# A minibinder against an EFG/EF2 domain-containing protein

The target, a translation elongation factor EFG/EF2 domain-containing protein: MTAVTATGEAFPPRPVRGVRARYVLQGGCGPFADAVVDFEPWEEGVHLEVAAGATVYGGAASQEGLARYHAALAEGVRAELAEQLPDAMVALALVVRRTGVHDVDTSEYAYRRAGQVAVREVLALLGAGGAGR

The starting 63-residue minibinder: SREEAEIRAVIYEAVEARGADPARVEEVFEAMRERMAETGRRRFPFDVKTLLRVAQRWLNIRP

Co-folded model of the target and the binder:
């Protein structure tokens, strides 16, 4: 019998912090996205937030450009969760701690892919703490 | 404050239901409050059932 809790199948089942959302093509040519995010239990949905002390590295980006990258990151997270956990109640704050920017290679596409990577990283971390494969 | 007292009461319900140490109430409250301050989340989830479900997941924190 599994432990009796009121949380049900809400994702994430606990805070998962310092998650690397990285999509970088080997060889240095092509898409670049690199962020650090936290997945924290919260209200239903994926609530994108930027930490008060969040940093940007690599290059310059306007506030509007960063907002588009972060929105793409959140969309990648939503899409991957819908695919991997179609029956789970997704209820989290996605907190951006760090955003990497490359003047040429960073794009909304790259950040959407980085969001998908972040979800896979979280699931791996949660699986490593549990029964494994 | 009155809001904070209500929040602690909900966290207490989650702690009690799990049979955990009552000291965990302040531990969870302070952890959530600190993270909210760092992340721009200005309020706890406003509905009691949502807050209870959130608190229960925060109780799963491991150092």
């Amino acid at each position: 019998m599994t432990a009796v809790t009121a949380t049900g199948e809400a994702f994430p089942p606990r805070p998962v912090r310092g998650v690397r959302a990285r999509y970088v093509l080997q060889g240095g040519c092509g898409p670049f996205a690199d962020a650090v995010v936290d997945f924290e239990p919260w209200e239903e949905g994926v609530h994108l937030e930027v930490a008060a002390g969040a940093t940007v590295y690599g290059g310059a980006a306007s506030q509007e450009g960063l907002a588009r990258y972060h929105a793409a990151l959140a969309e990648g997270v939503r899409a991957e969760l819908a695919e991997q956990l179609p029956d789970a109640m997704v209820a989290l704050a996605l907190v951006v701690r760090r955003t990497g920017v490359h003047d040429v290679d960073t794009s909304e596409y790259a950040y959407r892919r980085a969001g998908q990577v972040a979800v896979r990283e979280v699931l791996a971390l949660l699986g490593a703490g549990g029964a494994g494969r | 404050s009155r809001e904070e007292a209500e929040i602690r009461a909900v966290i207490y319900e989650a702690v009690e239901a799990r049979g955990a140490d009552p000291a965990r109430v302040e531990e969870v409250f302070e952890a959530m409050r600190e993270r909210m301050a760092e992340t721009g989340r200005r309020r706890f989830p406003f509905d009691v059932k949502t807050l209870l479900r959130v608190a229960q997941r925060w109780l799963n924190i491991r150092p």

The target site combines a proline-rich loop (E9 to P15), a nonpolar patch around P41 and W42, and charged residues including R17, E40, E43, E49 and R97. The binder meets it with helix 2, helix 3 and the adjoining loops. All structures and binding effects described here are computed, not measured. Each round applies substitutions to the binder, starting from the best design so far.

## Helix 3 and the preceding loop

Round 1, P45→T/R57→K, gives a large predicted loss. Binder R57 hydrogen-bonds to the target backbone at F11, P12, W42 and A91, while binder P45 rests on target W42 and E43. The variant cannot be placed reliably. Lysine keeps the charge but probably cannot reproduce arginine's spread of hydrogen bonds.

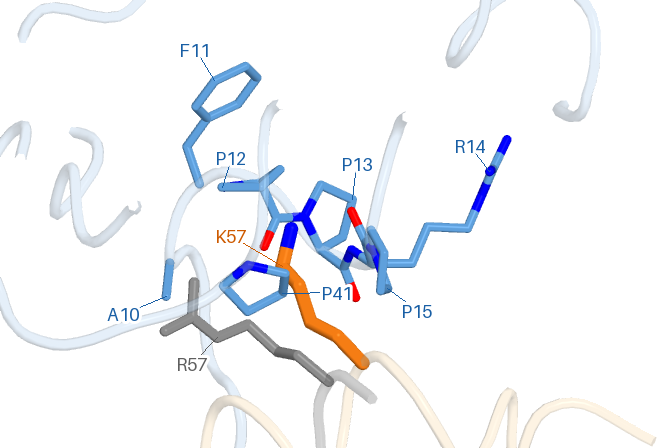
R57→K overlaid on the earlier pose near target F11, P12 and P41, with the old side chain gray, the new one orange and target residues blue. Here and below, any dashes link polar atoms that lie close in one sampled model; a bond that most other predictions lack is treated as absent in the text.

In round 2, F46→K/L52→R/W58→Y ranks far lower. Of the original residues, only W58 steadily touches the target, at P15, E40 and P41. No dependable pose emerges to show which substitution matters.

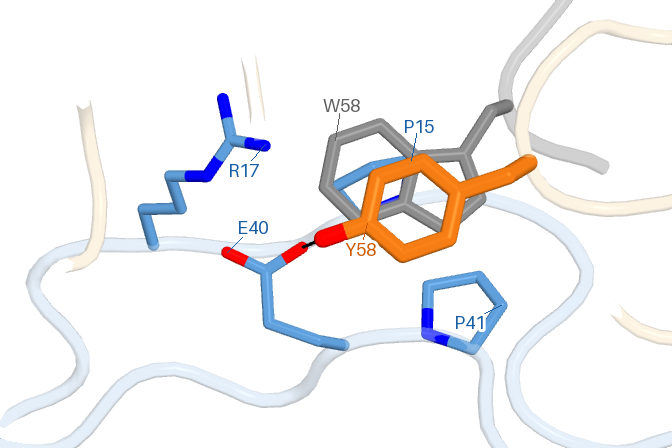
W58→Y beside target P15, E40 and P41.

With M36→Y/P45→Y/R57→L in round 3, predicted affinity is much lower. Leucine cannot make the side-chain hydrogen bonds of binder R57, and the tyrosines may crowd target W42, which binder M36 and P45 contact. The variant's placement is uncertain.

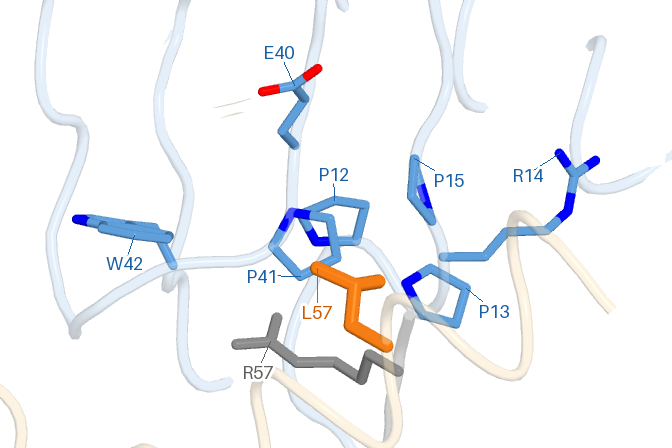
R57→L on the earlier pose, near target P12, P13 and W42.

Round 4, A37→I/E38→D/P45→L/F46→K, is predicted to diminish binding sharply. Binder E38 forms a salt bridge with target R97 and a backbone hydrogen bond with target A52. Aspartate may be too short for that bridge, though no trustworthy model confirms this.

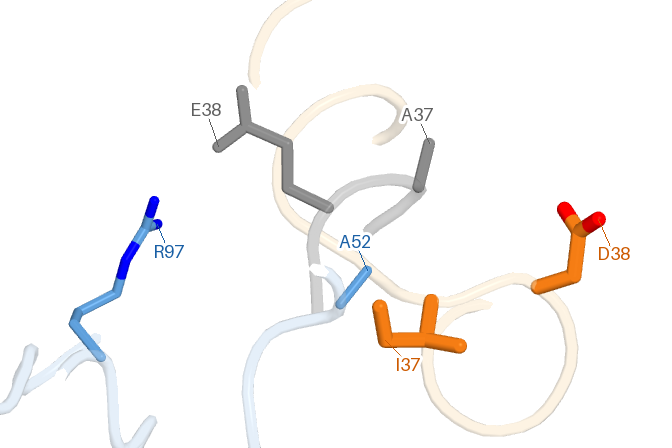
E38→D and A37→I on the earlier pose, with target A52 and R97.

Predicted binding is weaker for A37→G/R43→K in round 5. The salt bridge from binder R43 to target E43 disappears, and glycine may loosen helix 2. New packing of binder M32 and R35 against target W42 and A93, respectively, apparently does not compensate.

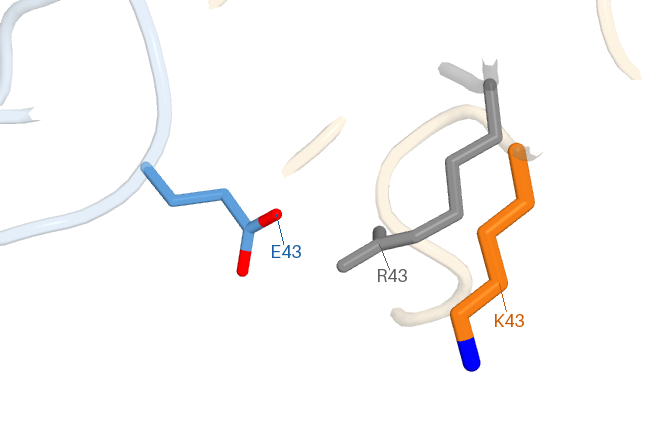
R43→K beside target E43.

Round 6, F46→K/Q56→R/W58→Y, gives a predicted gain and is carried forward. Binder Y58 retains packing against target P15 and P41, and hydrogen-bonds to target E40 instead of the P41 backbone. Binder position 56 loses its contact with target A6, and position 46 still has no steady partner. Round 2 shares two of these substitutions, suggesting that L52→R is harmful there, that Q56→R helps here, or both.

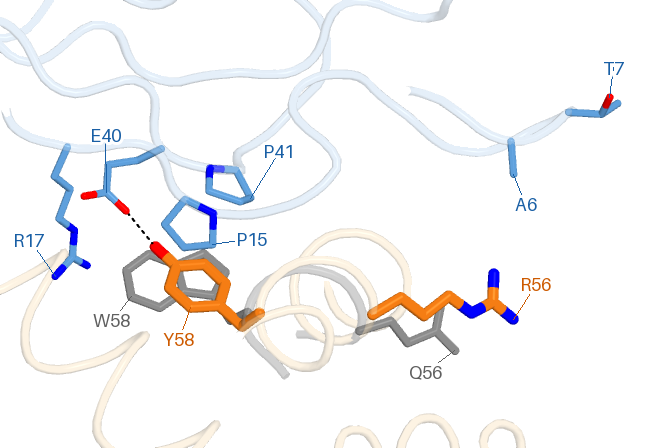
W58→Y and Q56→R with target A6, P15, E40 and P41.

## Contacts along helices 2 and 3

In round 7, A31→V/R35→N/Y58→M makes predicted binding much weaker. Binder R35 and Y58 both engage target E40 beforehand, and the variant has no reliable pose. Methionine lacks tyrosine's ring and hydroxyl, which may contribute.

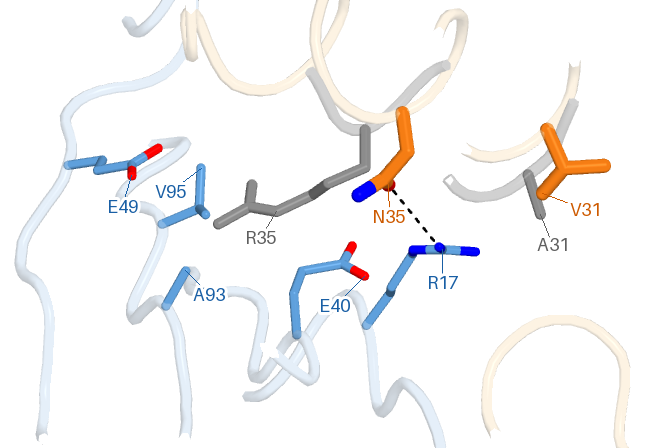
R35→N and A31→V near target R17 and E40.

E6→L/N60→E, in round 8, ranks far lower. Binder E6 has no steady target contact, whereas N60 hydrogen-bonds to the backbone of target P13. The new arrangement is unresolved, but a glutamate side chain cannot donate such a bond and might be repelled by target E9.

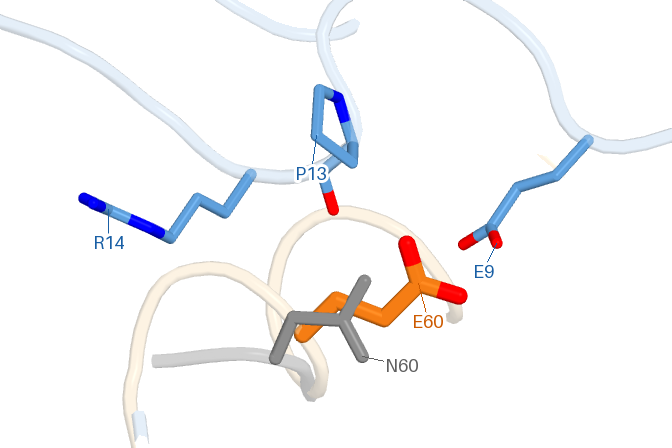
N60→E on the earlier pose, with target E9, P13 and R14.

Round 9, A31→G/P45→V/R57→H, brings a large predicted loss. No convincing complex forms, and histidine is probably too short to span the backbone sites that binder R57 reaches. As in rounds 1 and 3, however, binder P45 changes too.

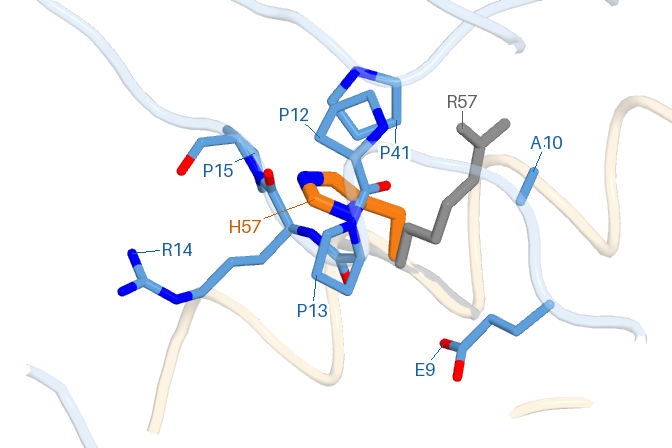
R57→H on the earlier pose, near target A10, P13 and P41.

For R35→L/R43→K/R62→G in round 10, predicted affinity is far lower. Binder R35 lies against target E40, where leucine would offer no polar partner; binder R43 only grazes target W42, and binder R62 has no steady contact. The variant's own contacts cannot be assigned.

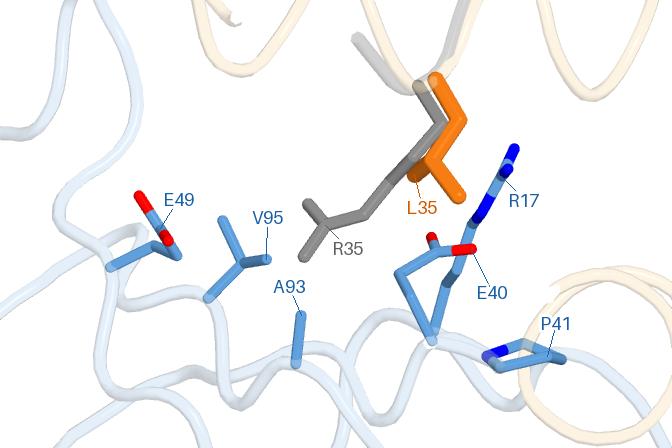
R35→L on the earlier pose, near target R17, E40 and V95.

Round 11, M36→I/E38→Q, is predicted to diminish binding greatly. Binder I36 still touches target W42, but the salt bridge to target R97 becomes a neutral hydrogen bond. Binder R57 also loses its contact with target A10 and its bonds to the W42 and A91 backbone, suggesting that changes in helix 2 spread across the interface.

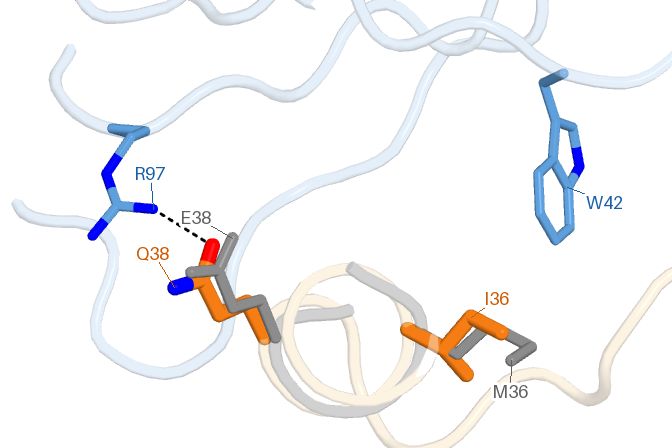
E38→Q and M36→I with target W42 and R97.

## Helix 2, the connecting loop and the end of helix 3

In round 12, A31→N/R41→E ranks higher and becomes the best design so far. Binder N31 hydrogen-bonds to target R17, which alanine only brushes. Binder position 41 gives up its contacts with target W42 and E49, including a salt bridge, while binder R42 and R57 gain packing against target A93 and A91, respectively. These additions may outweigh the lost bridge.

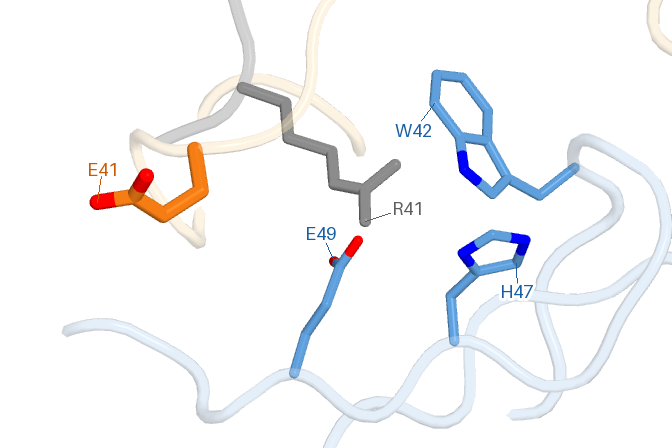
R41→E near target W42, H47 and E49.

Round 13, N31→E/F44→A/A55→S/N60→E, leaves predicted binding far weaker. Both replaced asparagines make hydrogen bonds, to target R17 and the P13 backbone, and the variant has no credible placement. N60→E recurs from round 8, making it a suspect, although it is not isolated.

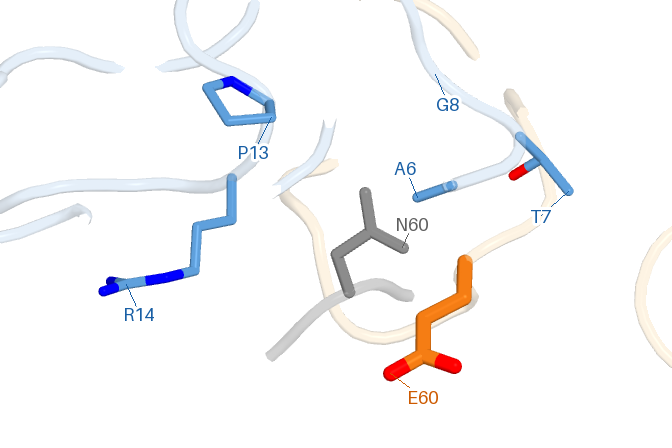
N60→E on the earlier pose, near target P13 and R14.

R18→A/N31→D/R35→K/R42→G produces a large predicted loss in round 14. Binder K35 still touches target E40 but lacks arginine's salt bridges to target D38 and E40. Binder D31 loses the bond to target R17, and glycine removes the contacts of binder R42 with target W42, E49 and A93. The losses plausibly add up.

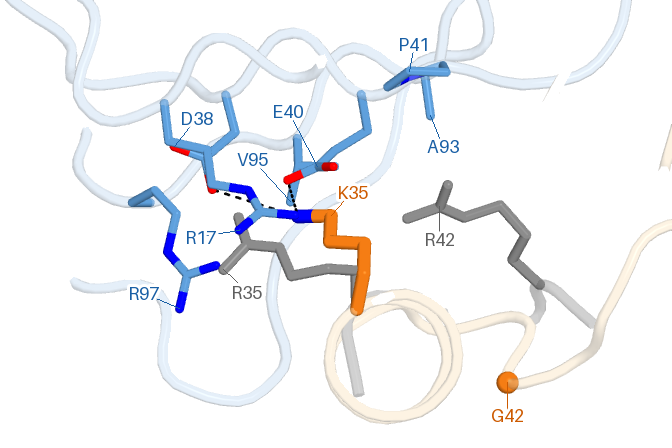
R35→K and R42→G with target R17, D38, E40 and A93.

In round 15, R42→Q/N60→Q ranks much lower. Glutamine cannot keep the salt bridge from binder R42 to target E49, and at position 60 its extra length may misalign the bond to target P13. The pose is too uncertain to check either idea.

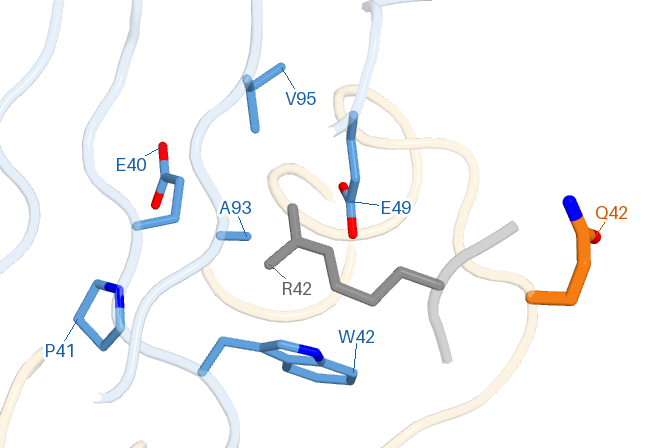
R42→Q on the earlier pose, with target W42, E49 and A93.

With E38→Q/Y58→D in round 16, predicted affinity is far lower. No reliable complex results. The substitutions remove the charge paired with target R97 and exchange the ring against target P15 and P41 for a carboxylate that target E40 probably repels.

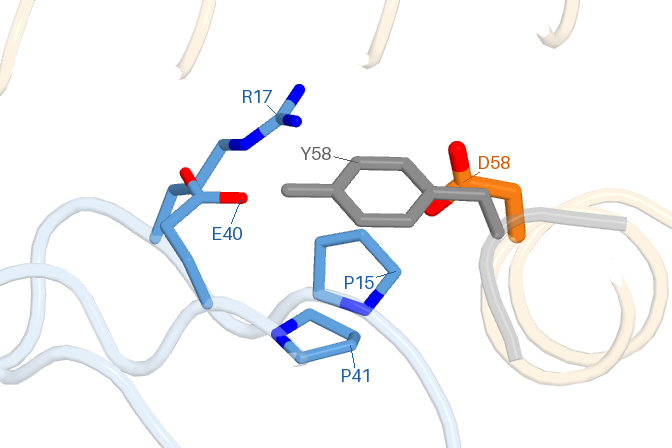
Y58→D on the earlier pose, beside target P15, E40 and P41.

Round 17, N31→A/R35→Q/E41→R/R53→G, is predicted to boost binding and is kept. Binder Q35 hydrogen-bonds to target E40, giving up arginine's salt bridges but perhaps relieving repulsion from target R17 and R97. Binder R41 returns to touch target E49, and binder N60 gains a hydrogen bond to target E9. The bond to target R17 and the packing of binder R57 against target A91 are lost. Binder position 53 has no steady contact before or after, so contacts do not explain its role.

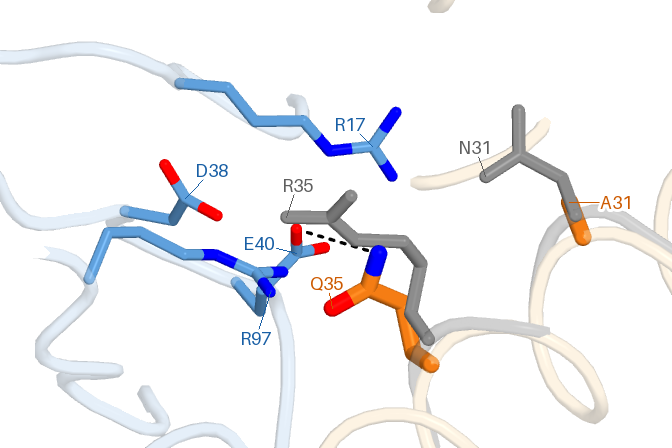
R35→Q and N31→A with target R17, D38, E40 and R97.

Round 18, Q35→D/Y58→K, gives a large predicted loss. Both original residues hydrogen-bond to target E40. Aspartate would probably repel it, and lysine lacks a flat ring for the nearby target prolines, though the variant cannot be positioned with confidence.

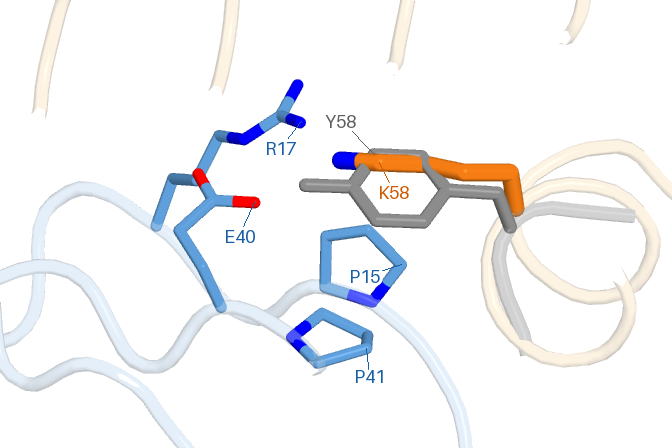
Y58→K on the earlier pose, beside target P15, E40 and P41.

## The whole interface

The round 17 design is the best overall, ranking far higher than the start with a confidently predicted interface. It carries R35→Q/F46→K/R53→G/Q56→R/W58→Y, since positions 31 and 41 revert to their starting residues.

Its sequence: SREEAEIRAVIYEAVEARGADPARVEEVFEAMREQMAETGRRRFPKDVKTLLGVARRYLNIRP

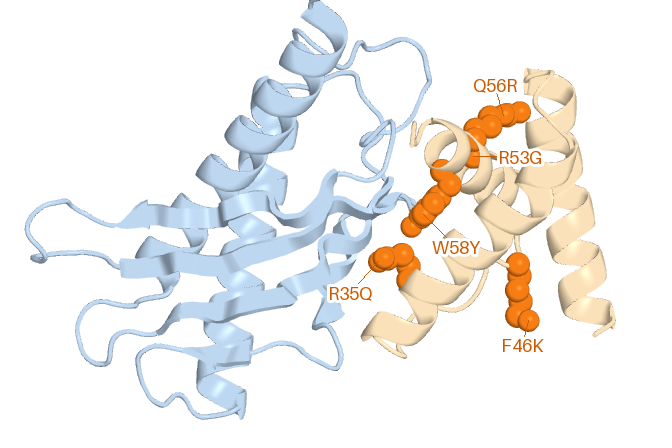
The final complex, with the target pale blue, the binder pale orange and side chains that differ from the start as orange spheres.

Along the target's proline-rich loop, the predictions favor a binder with arginine at 57 and asparagine at 60 to hydrogen-bond to the backbone. They favor an aromatic ring at 58 against target P15 and P41, where tyrosine also reaches target E40. Binder P45 and V54 supply nonpolar cover for target W42.

Across the charged strands, the favored binder residues are glutamate at 38 for target R97, arginine at 42 for target E49 and W42, and a hydrogen-bond donor such as glutamine at 35 for target E40. A salt bridge from binder position 41 appears dispensable.

The predictions argue against acidic residues at binder positions 35, 58 and 60, against shortening or neutralizing E38, and against replacing R42, P45 or R57. Because every round combines substitutions, these preferences remain inferences from contacts and recurring patterns.